# Designing a minibinder for a zinc-ribbon protein

The target is a zinc-ribbon domain-containing protein from Sphingomonadaceae, or possibly one domain of it.

Target sequence: MLEATTILEAAIQSRAVLVTCGCGRRARYWAPGLWWRFHRCGWNDEFGQALARFRCRSCSERAGHRIRPQRIEVVREGPGEIVLPEPEPRAWKRALSRFR

Starting minibinder: GLEAGFRRIIARYIYRMYYYYQRYRETGSPQAEAYLREAYEELEDALDDLLEKYLPYDDPVYRALFRAGFRIAEALLEFFLRLLREA

Modelled complex:
């Protein structure tokens, strides 16, 4: 069983995406919705590249400029996930078929 | 330039947020709030990208415009969320 390295893989594996800032704040995202946002924006969803698309709002406000979180990880799904717009069914089905 | 880019980005996202609000009025989509919150975050990022292009982080003008952009984005989100709730 391979560990997910992309948001799409996390979504397929029924896992959540956890983003952690250096200040200790954490955000857990529902992976299918997060993938859908990245897909609509044309962003690379590999975790190394994806991290650049996040910000810690509290740290950014305090600093007066955008502060990015330090870590993105795959974790279990659970309560408190940030819910994003659902993928369109056709786009989701197409993504799954191309995955394998 | 910076001023023109700032105005253009804000206008773009006002229209985008209005579009999501209109879709809700026409269809009752339960996802309208999620799309509005997404547009709000994209607006902040677009303004930040613009600032980084023209100014260094330690310029006081950077911090002032960053905070102004933050307040504008917040006000727009609040406005459209109120419209959704009352629709």
């Amino acid at each position: 069983m391979l560990e997910a390295t992309t948001i799409l893989e996390a979504a397929i594996q029924s896992r959540a995406v956890l983003v952690t800032c250096g200040c200790g704040r954490r955000a857990r995202y529902w992976a299918p919705g997060l993938w859908w946002r990245f897909h609509r924006c044309g962003w690379n969803d590999e975790f190394g590249q994806a991290l650049a698309r996040f910000r810690c709002r509290s740290c950014s406000e305090r600093a007066g400029h955008r502060i990015r979180p330090q870590r993105i990880e795959v974790v279990r799904e659970g309560p408190g996930e940030i819910v994003l717009p659902e993928p369109e069914p056709r786009a989701w089905k197409r993504a799954l078929s191309r995955f394998r | 330039g910076l001023e023109a880019g700032f105005r253009r980005i804000i206008a773009r996202y006002i229209y985008r947020m209005y579009y999501y609000y209109q879709r809700y009025r026409e269809t009752g989509s339960p996802q309208a709030e999620a799309y509005l919150r997404e547009a709000y975050e994209e607006l902040e990022d677009a303004l930040d990208d613009l600032l980084e292009k023209y100014l260094p982080y330690d310029d006081p003008v950077y911090r002032a415009l960053f905070r102004a952009g933050f307040r504008i984005a917040e006000a727009l989100l609040e406005f459209f969320l109120r419209l959704l709730r009352e629709a």

All structures and binding effects described here come from computation rather than measurement.

1. What does Y40R/E42N/F66Y do to the starting binder? Its Tyr40 hydrogen-bonds to target Arg57, Glu42 grazes target Arg37 and Cys41, and Phe66 rests on target Ser60, Gly64 and His65. The modelled interaction gets stronger, making this the best design so far. Asn42 hydrogen-bonds to target Arg37, while Tyr66 preserves the ring's contacts. The new hydrogen bond may help, but there are apparent costs: binder Arg40 sits near the like-charged target Arg57, and binder Glu41 loses its salt bridge to Arg37.

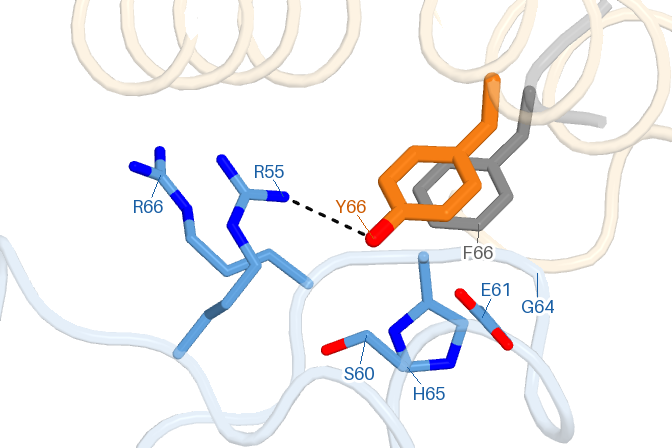
F66Y, with the old side chain in gray, the new one in orange, and target residues including Ser60, Gly64 and His65 in blue. The close-ups each come from a single predicted structure, whose polar contacts are dashed; some don't hold up in repeat predictions, and the text doesn't count them.

2. How does N42D/E44T/R63F compare? The binder's Asn42 hydrogen-bonds to target Arg37, Glu44 pairs with target Arg57, and Arg63 lies against target Gly64. The variant ranks worse and is dropped. Asp42 forms a salt bridge with Arg37, Thr44 touches target Arg55, and Phe63 covers target Ala63 and Gly64. Binder Glu74 takes over the pairing with Arg57, but binder Asp48 loses its bridge to Arg55. The new contacts may not repay the charge pairs given up.

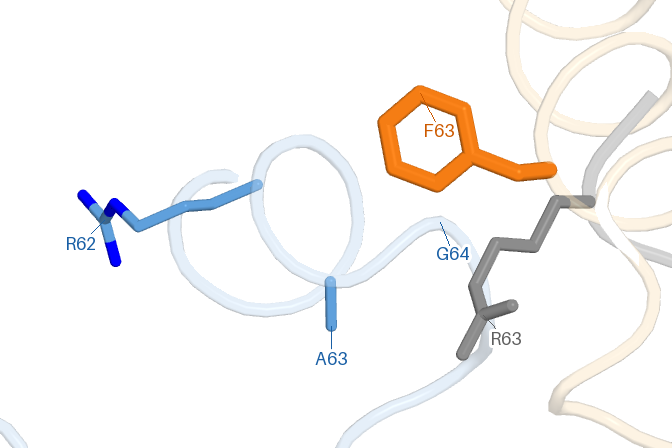
R63F beside target Arg62, Ala63 and Gly64.

3. What happens with E41Q/D45N/R63N? The binder's Glu41 pairs with target Arg57, Asp45 touches target Trp43 and pairs with Arg53 and Arg66, and Arg63 meets target Gly64. The result ranks far worse, with no reliable placement on the target. Amides resemble acids in shape but lack their charge, so losing attraction to the arginines is a plausible cause, though the mutation at 63 could also contribute.

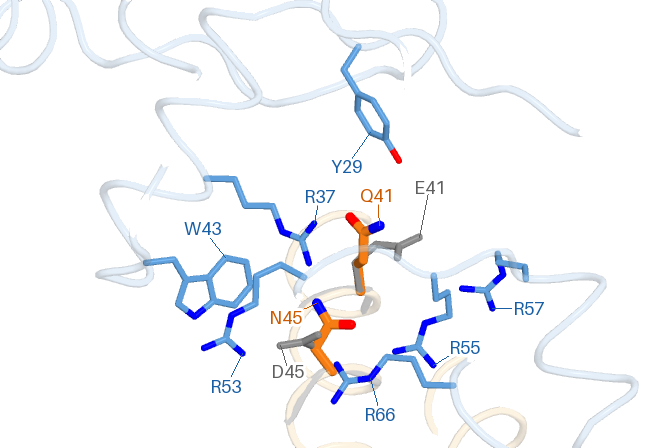
D45N and E41Q laid onto the earlier design's pose, near target Arg37, Trp43, Arg53, Arg55, Arg57 and Arg66.

4. What is the effect of Y35I/D48Y/R67V? Binder Tyr35 hydrogen-bonds to target Trp36 and leans on Arg40 and Pro85. Binder Asp48 bridges target Arg55 and Arg66, while Arg67 skims the target from Glu61 to Gly64. These mutations are predicted to weaken binding. Ile35 keeps only Pro85, Val67 has no lasting contact, and Tyr48 lies against the arginines without balancing their charge. The combined loss of polar contacts may be responsible.

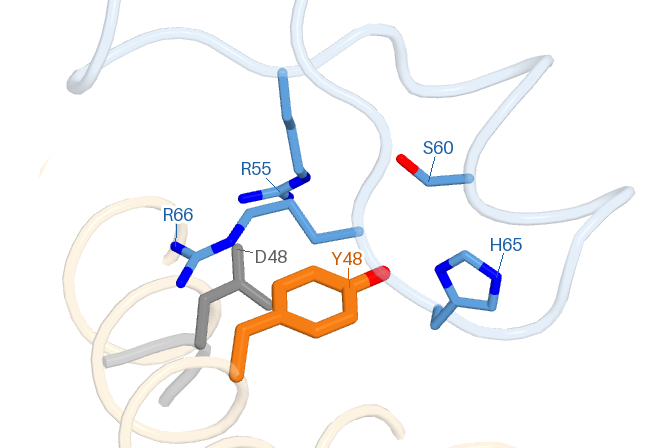
D48Y among target Arg55, Ser60, His65 and Arg66.

5. Does Y24L/Y57E/D58S change the picture? Of these binder residues, only Tyr57 touches the target consistently, at His65. The set is predicted to be neutral and is not kept. Glu57 still rests on His65, and Leu24 and Ser58 stay clear of the interface. This loop contact apparently does not require an aromatic ring.

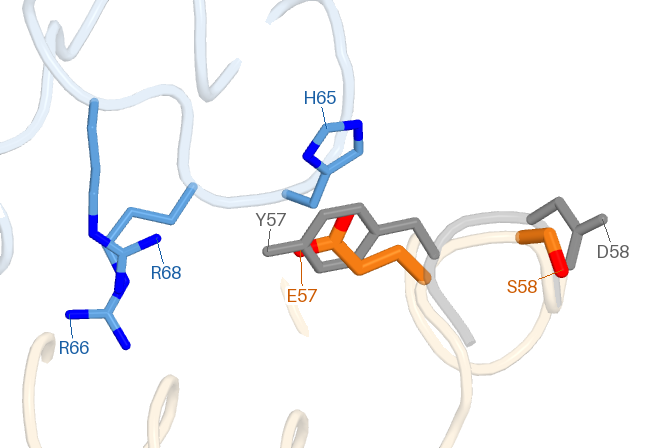
Y57E and D58S near target His65, Arg66 and Arg68.

6. How does the binder respond to Q31N/E52D/F70Y? Its Gln31 touches target Pro85 and hydrogen-bonds to the Glu86 backbone, Glu52 pairs with target Arg66 and Arg68, and Phe70 lies across target Arg55, Arg57 and Glu61. The modelled interaction gets weaker. Asn31 loses steady contact, Asp52 keeps only Arg66, and Tyr70 trades broad packing for a hydrogen bond to Arg57. Asn and Asp are each a carbon shorter than the residues they replace, so reach may be the problem.

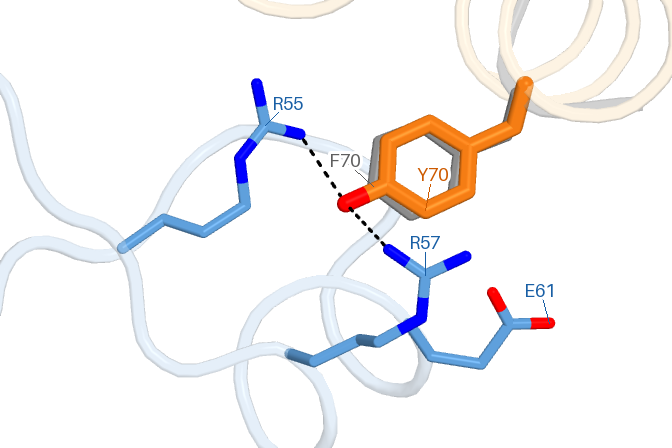
F70Y next to target Arg55, Arg57 and Glu61.

7. Where does Y24F/N42E/Y57P land? Binder Tyr24 has no regular partner, Asn42 hydrogen-bonds to target Arg37, and Tyr57 rests on target His65. The combination is predicted to be deleterious. Phe24 stays out of contact, Glu42 only brushes Arg37, and Pro57 hardly reaches His65. Those losses probably outweigh a new hydrogen bond from binder Tyr66 to the backbone of target Arg66. An acid placed near an arginine does not necessarily pair with it.

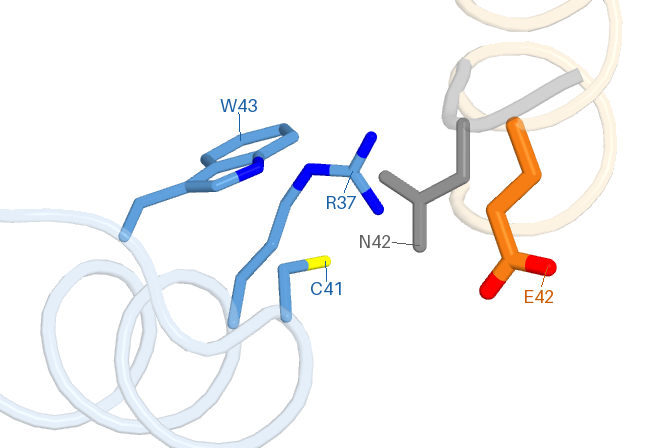
N42E with target Arg37, Cys41 and Trp43.

8. What comes of Y35R/E41L/Y57E? The binder's Tyr35 contacts target Trp36, Arg40 and Pro85, Glu41 pairs with target Arg57, and Tyr57 touches target His65. This trial is predicted to strengthen binding and becomes the best design so far. Leu41 settles against target Arg37 and Leu84, and Glu57 keeps His65. Arg35 merely grazes target Pro85, which binder Gln31 no longer touches. Leucine suits both a neighboring leucine and an arginine's hydrocarbon stem, so this packing is a likely, though not isolated, source of the gain.

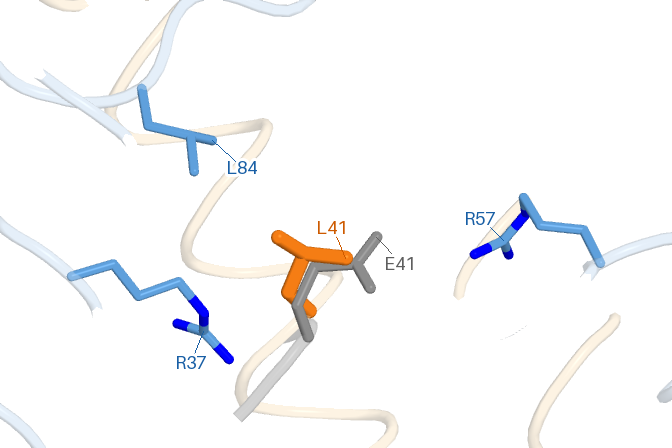
E41L with target Arg37, Arg57 and Leu84.

9. How does E38R/N42K/R63Y fare on this new background? Binder Glu38 bridges target Arg37 and Arg40 and touches Pro85, Asn42 hydrogen-bonds to target Arg37, and Arg63 meets target Gly64. Predicted binding weakens sharply, and the binder's position becomes uncertain. Both partners of Arg37 are now positively charged, which makes repulsion a likely explanation.

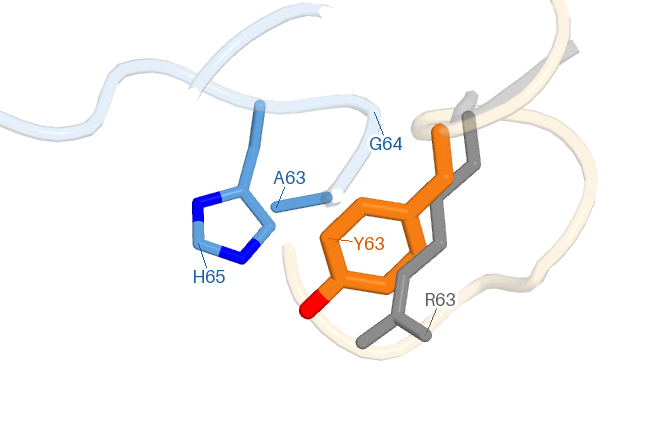
R63Y laid onto the earlier design's pose, beside target Ala63, Gly64 and His65.

10. What does R40Q/F70E/R71N bring? Binder Arg40 lies against the like-charged target Arg57, Phe70 covers target Arg55, Arg57 and Glu61, and Arg71 pairs with target Glu61. The variant ranks about the same and is set aside. Gln40 and Asn71 keep only faint contact, Glu70 pairs with target Arg55, and binder Tyr66 gains contact with target Arg66. Binder Glu38 loses its bridge to target Arg37. Relieved repulsion and a new charge pair may roughly offset the losses.

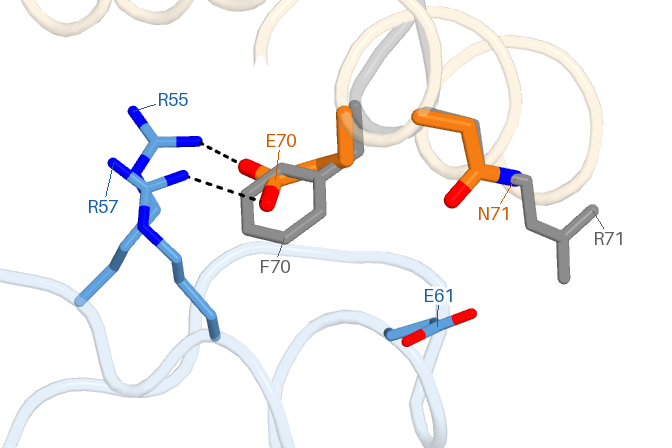
F70E and R71N facing target Arg55, Arg57 and Glu61.

11. What follows from R37Q/E38T/E44Q? The binder's Arg37 skims target Val83 and Leu84, its Glu38 pairs with target Arg37 and Arg40, and its Glu44 pairs with target Arg57. The modelled interaction gets much weaker, leaving no trustworthy arrangement to inspect. Removing acids that face target arginines probably matters more than altering the light contact at binder position 37.

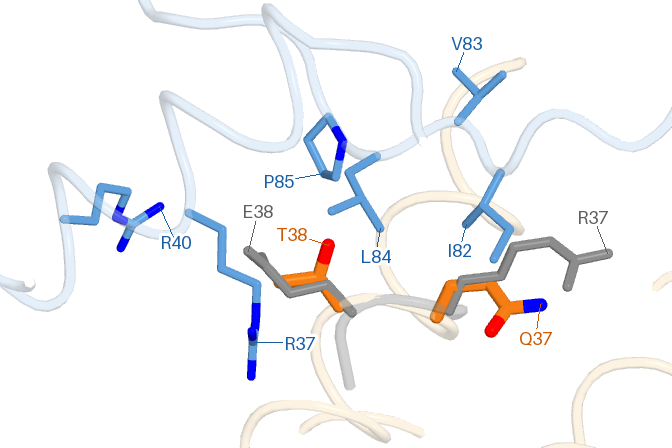
E38T and R37Q near target Arg37, Arg40, Val83, Leu84 and Pro85.

12. What difference does A34G/E38Q/Y66F make? Binder Ala34 nestles against target Leu84 and Pro85, and Glu38 bridges target Arg37 and Arg40. Binder Tyr66, in this design, hydrogen-bonds to target Arg55 as well as covering Ser60, Gly64 and His65. The set is predicted to be strongly deleterious. Gly34 hardly touches the target, Gln38 retains only Pro85, and Phe66 still packs but has no hydroxyl for Arg55. Binder Gln31 and Arg71 also lose their polar links. Each small change removes an interaction, and the costs probably add up.

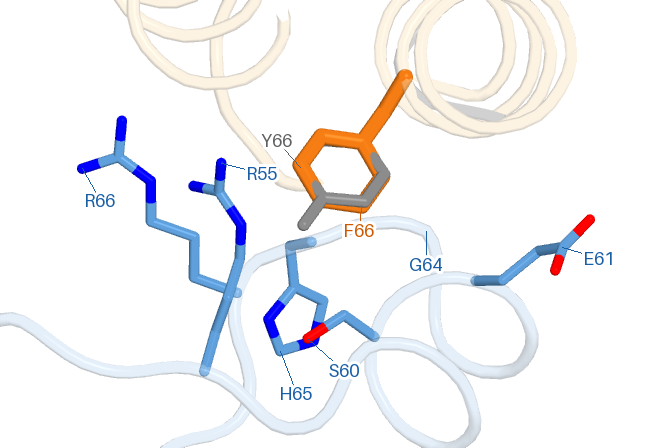
Y66F with target Arg55, Ser60, Gly64, His65 and Arg66.

13. How does E38D/D45E/D48L rank? All are binder acids paired with target arginines: Glu38 with Arg37 and Arg40, Asp45 with Arg37, Arg55 and Arg66, and Asp48 with Arg55 and Arg66. Predicted binding is essentially unchanged, so the best design so far stands. Asp38 keeps its partners, and Glu45 holds Arg55 and Arg66 while touching target Trp43. Leu48 makes only glancing contact, and binder Gln31, Tyr66 and Phe70 each lose some contact. Charge seems to matter more than length at 38 and 45, and the acid at 48 appears dispensable here.

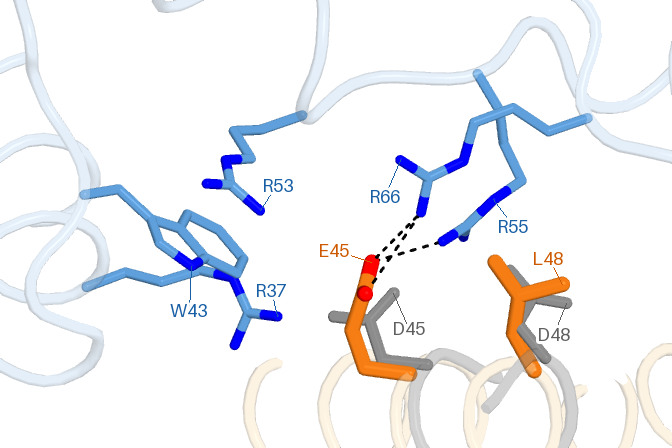
D45E and D48L among target Arg37, Trp43, Arg53, Arg55 and Arg66.

14. What about L41I/E57L/Y62E? Binder Leu41 sits against target Arg37 and Leu84, while Glu57 and Tyr62 both touch target His65. The design ranks far worse and cannot be placed with confidence. Isoleucine branches closer to the backbone and may fit less well than leucine, and losing Tyr62 could disturb the His65 contact or the binder's own fold. The trial cannot separate these possibilities.

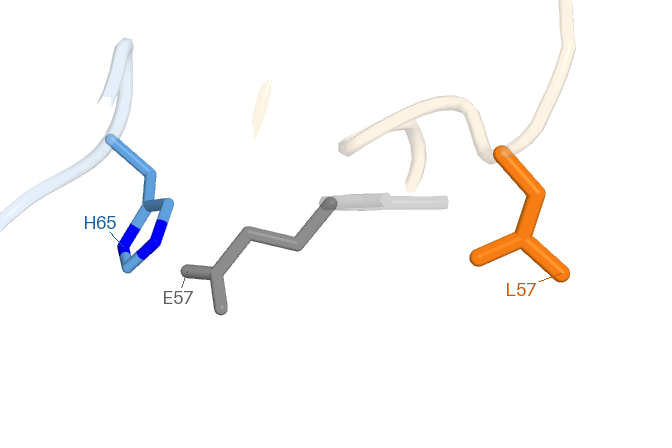
E57L laid onto the earlier design's pose, beside target His65.

15. What does Q31R/A34F/R63L do? Binder Gln31 hydrogen-bonds to the backbone of target Glu86, Ala34 fits against target Leu84 and Pro85, and Arg63 touches target Gly64. The mutations are predicted to weaken binding greatly, and no dependable binding mode emerges. Phenylalanine may be too bulky for the space alanine occupies, although either other mutation could share the blame.

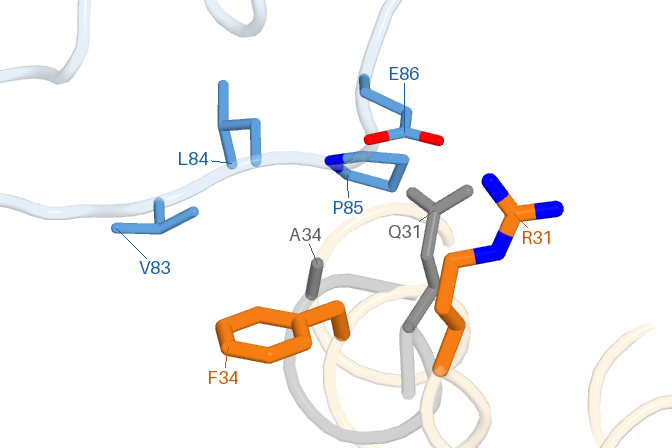
A34F and Q31R alongside target Val83, Leu84, Pro85 and Glu86.

16. How does Q31D/L41N/E57F turn out? The binder's Gln31 holds the target's Glu86 backbone, Leu41 contacts target Arg37 and Leu84, and Glu57 rests on target His65. The modelled interaction gets far weaker, with the binding geometry unresolved. Asp31 would bring negative charge toward Glu86, and Asn41 would put a polar group on a nonpolar patch. Either could plausibly explain the drop.

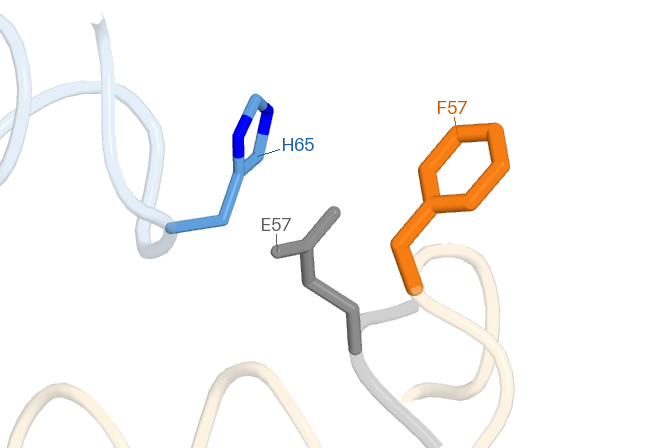
E57F next to target His65.

The best design overall comes from trial 8 and carries Y35R/Y40R/E41L/E42N/Y57E/F66Y. It ranks far better than the starting binder, and its interface is predicted with confidence.

Final sequence: GLEAGFRRIIARYIYRMYYYYQRYRETGSPQAEARLREARLNLEDALDDLLEKYLPEDDPVYRALYRAGFRIAEALLEFFLRLLREA

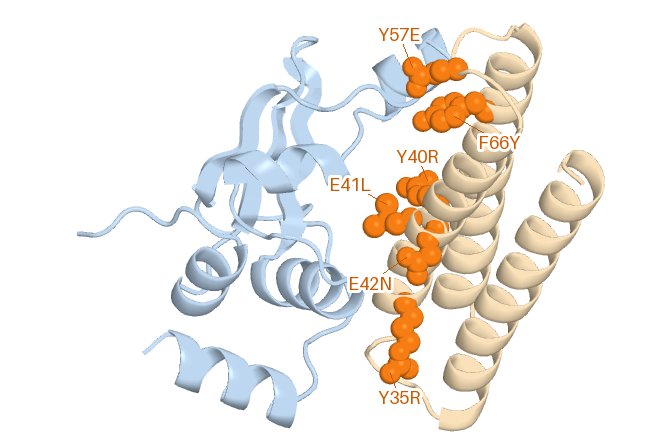
The final complex, with the target in pale blue, the binder in pale orange, and side chains that differ from the start as orange spheres.

So what does this target want from a binder? Every trial combines mutations, so preferences at single positions remain inferences. Above all, the predictions favor acids along the binder's second helix, facing the target's arginines. Position 38 takes Glu or Asp for Arg37 and Arg40, position 45 takes either for Arg55 and Arg66, and Glu44 pairs with Arg57. Asp48 adds salt bridges but seems more replaceable.

Around those charges, the predictions favor a close fit: binder Gln31 reaching the target's Glu86 backbone, a small Ala34 against Leu84 and Pro85, Leu41 against Arg37 and Leu84, and Asn42 hydrogen-bonding to Arg37. On the binder's third helix, Tyr62, Arg63 and Tyr66 cover the target's Gly64–His65 loop, and Tyr66 also hydrogen-bonds to target Arg55. Binder position 57 accepts Tyr or Glu, and positions 40, 70 and 71 tolerate at least one joint change.

The predictions argue against neutralizing the binder's acids at 38, 44 and 45, adding positive charge opposite target Arg37, and resizing binder Gln31 or Ala34. Every variant that replaces binder Arg63 also ranks worse, though its modest contact with target Gly64 does not explain why.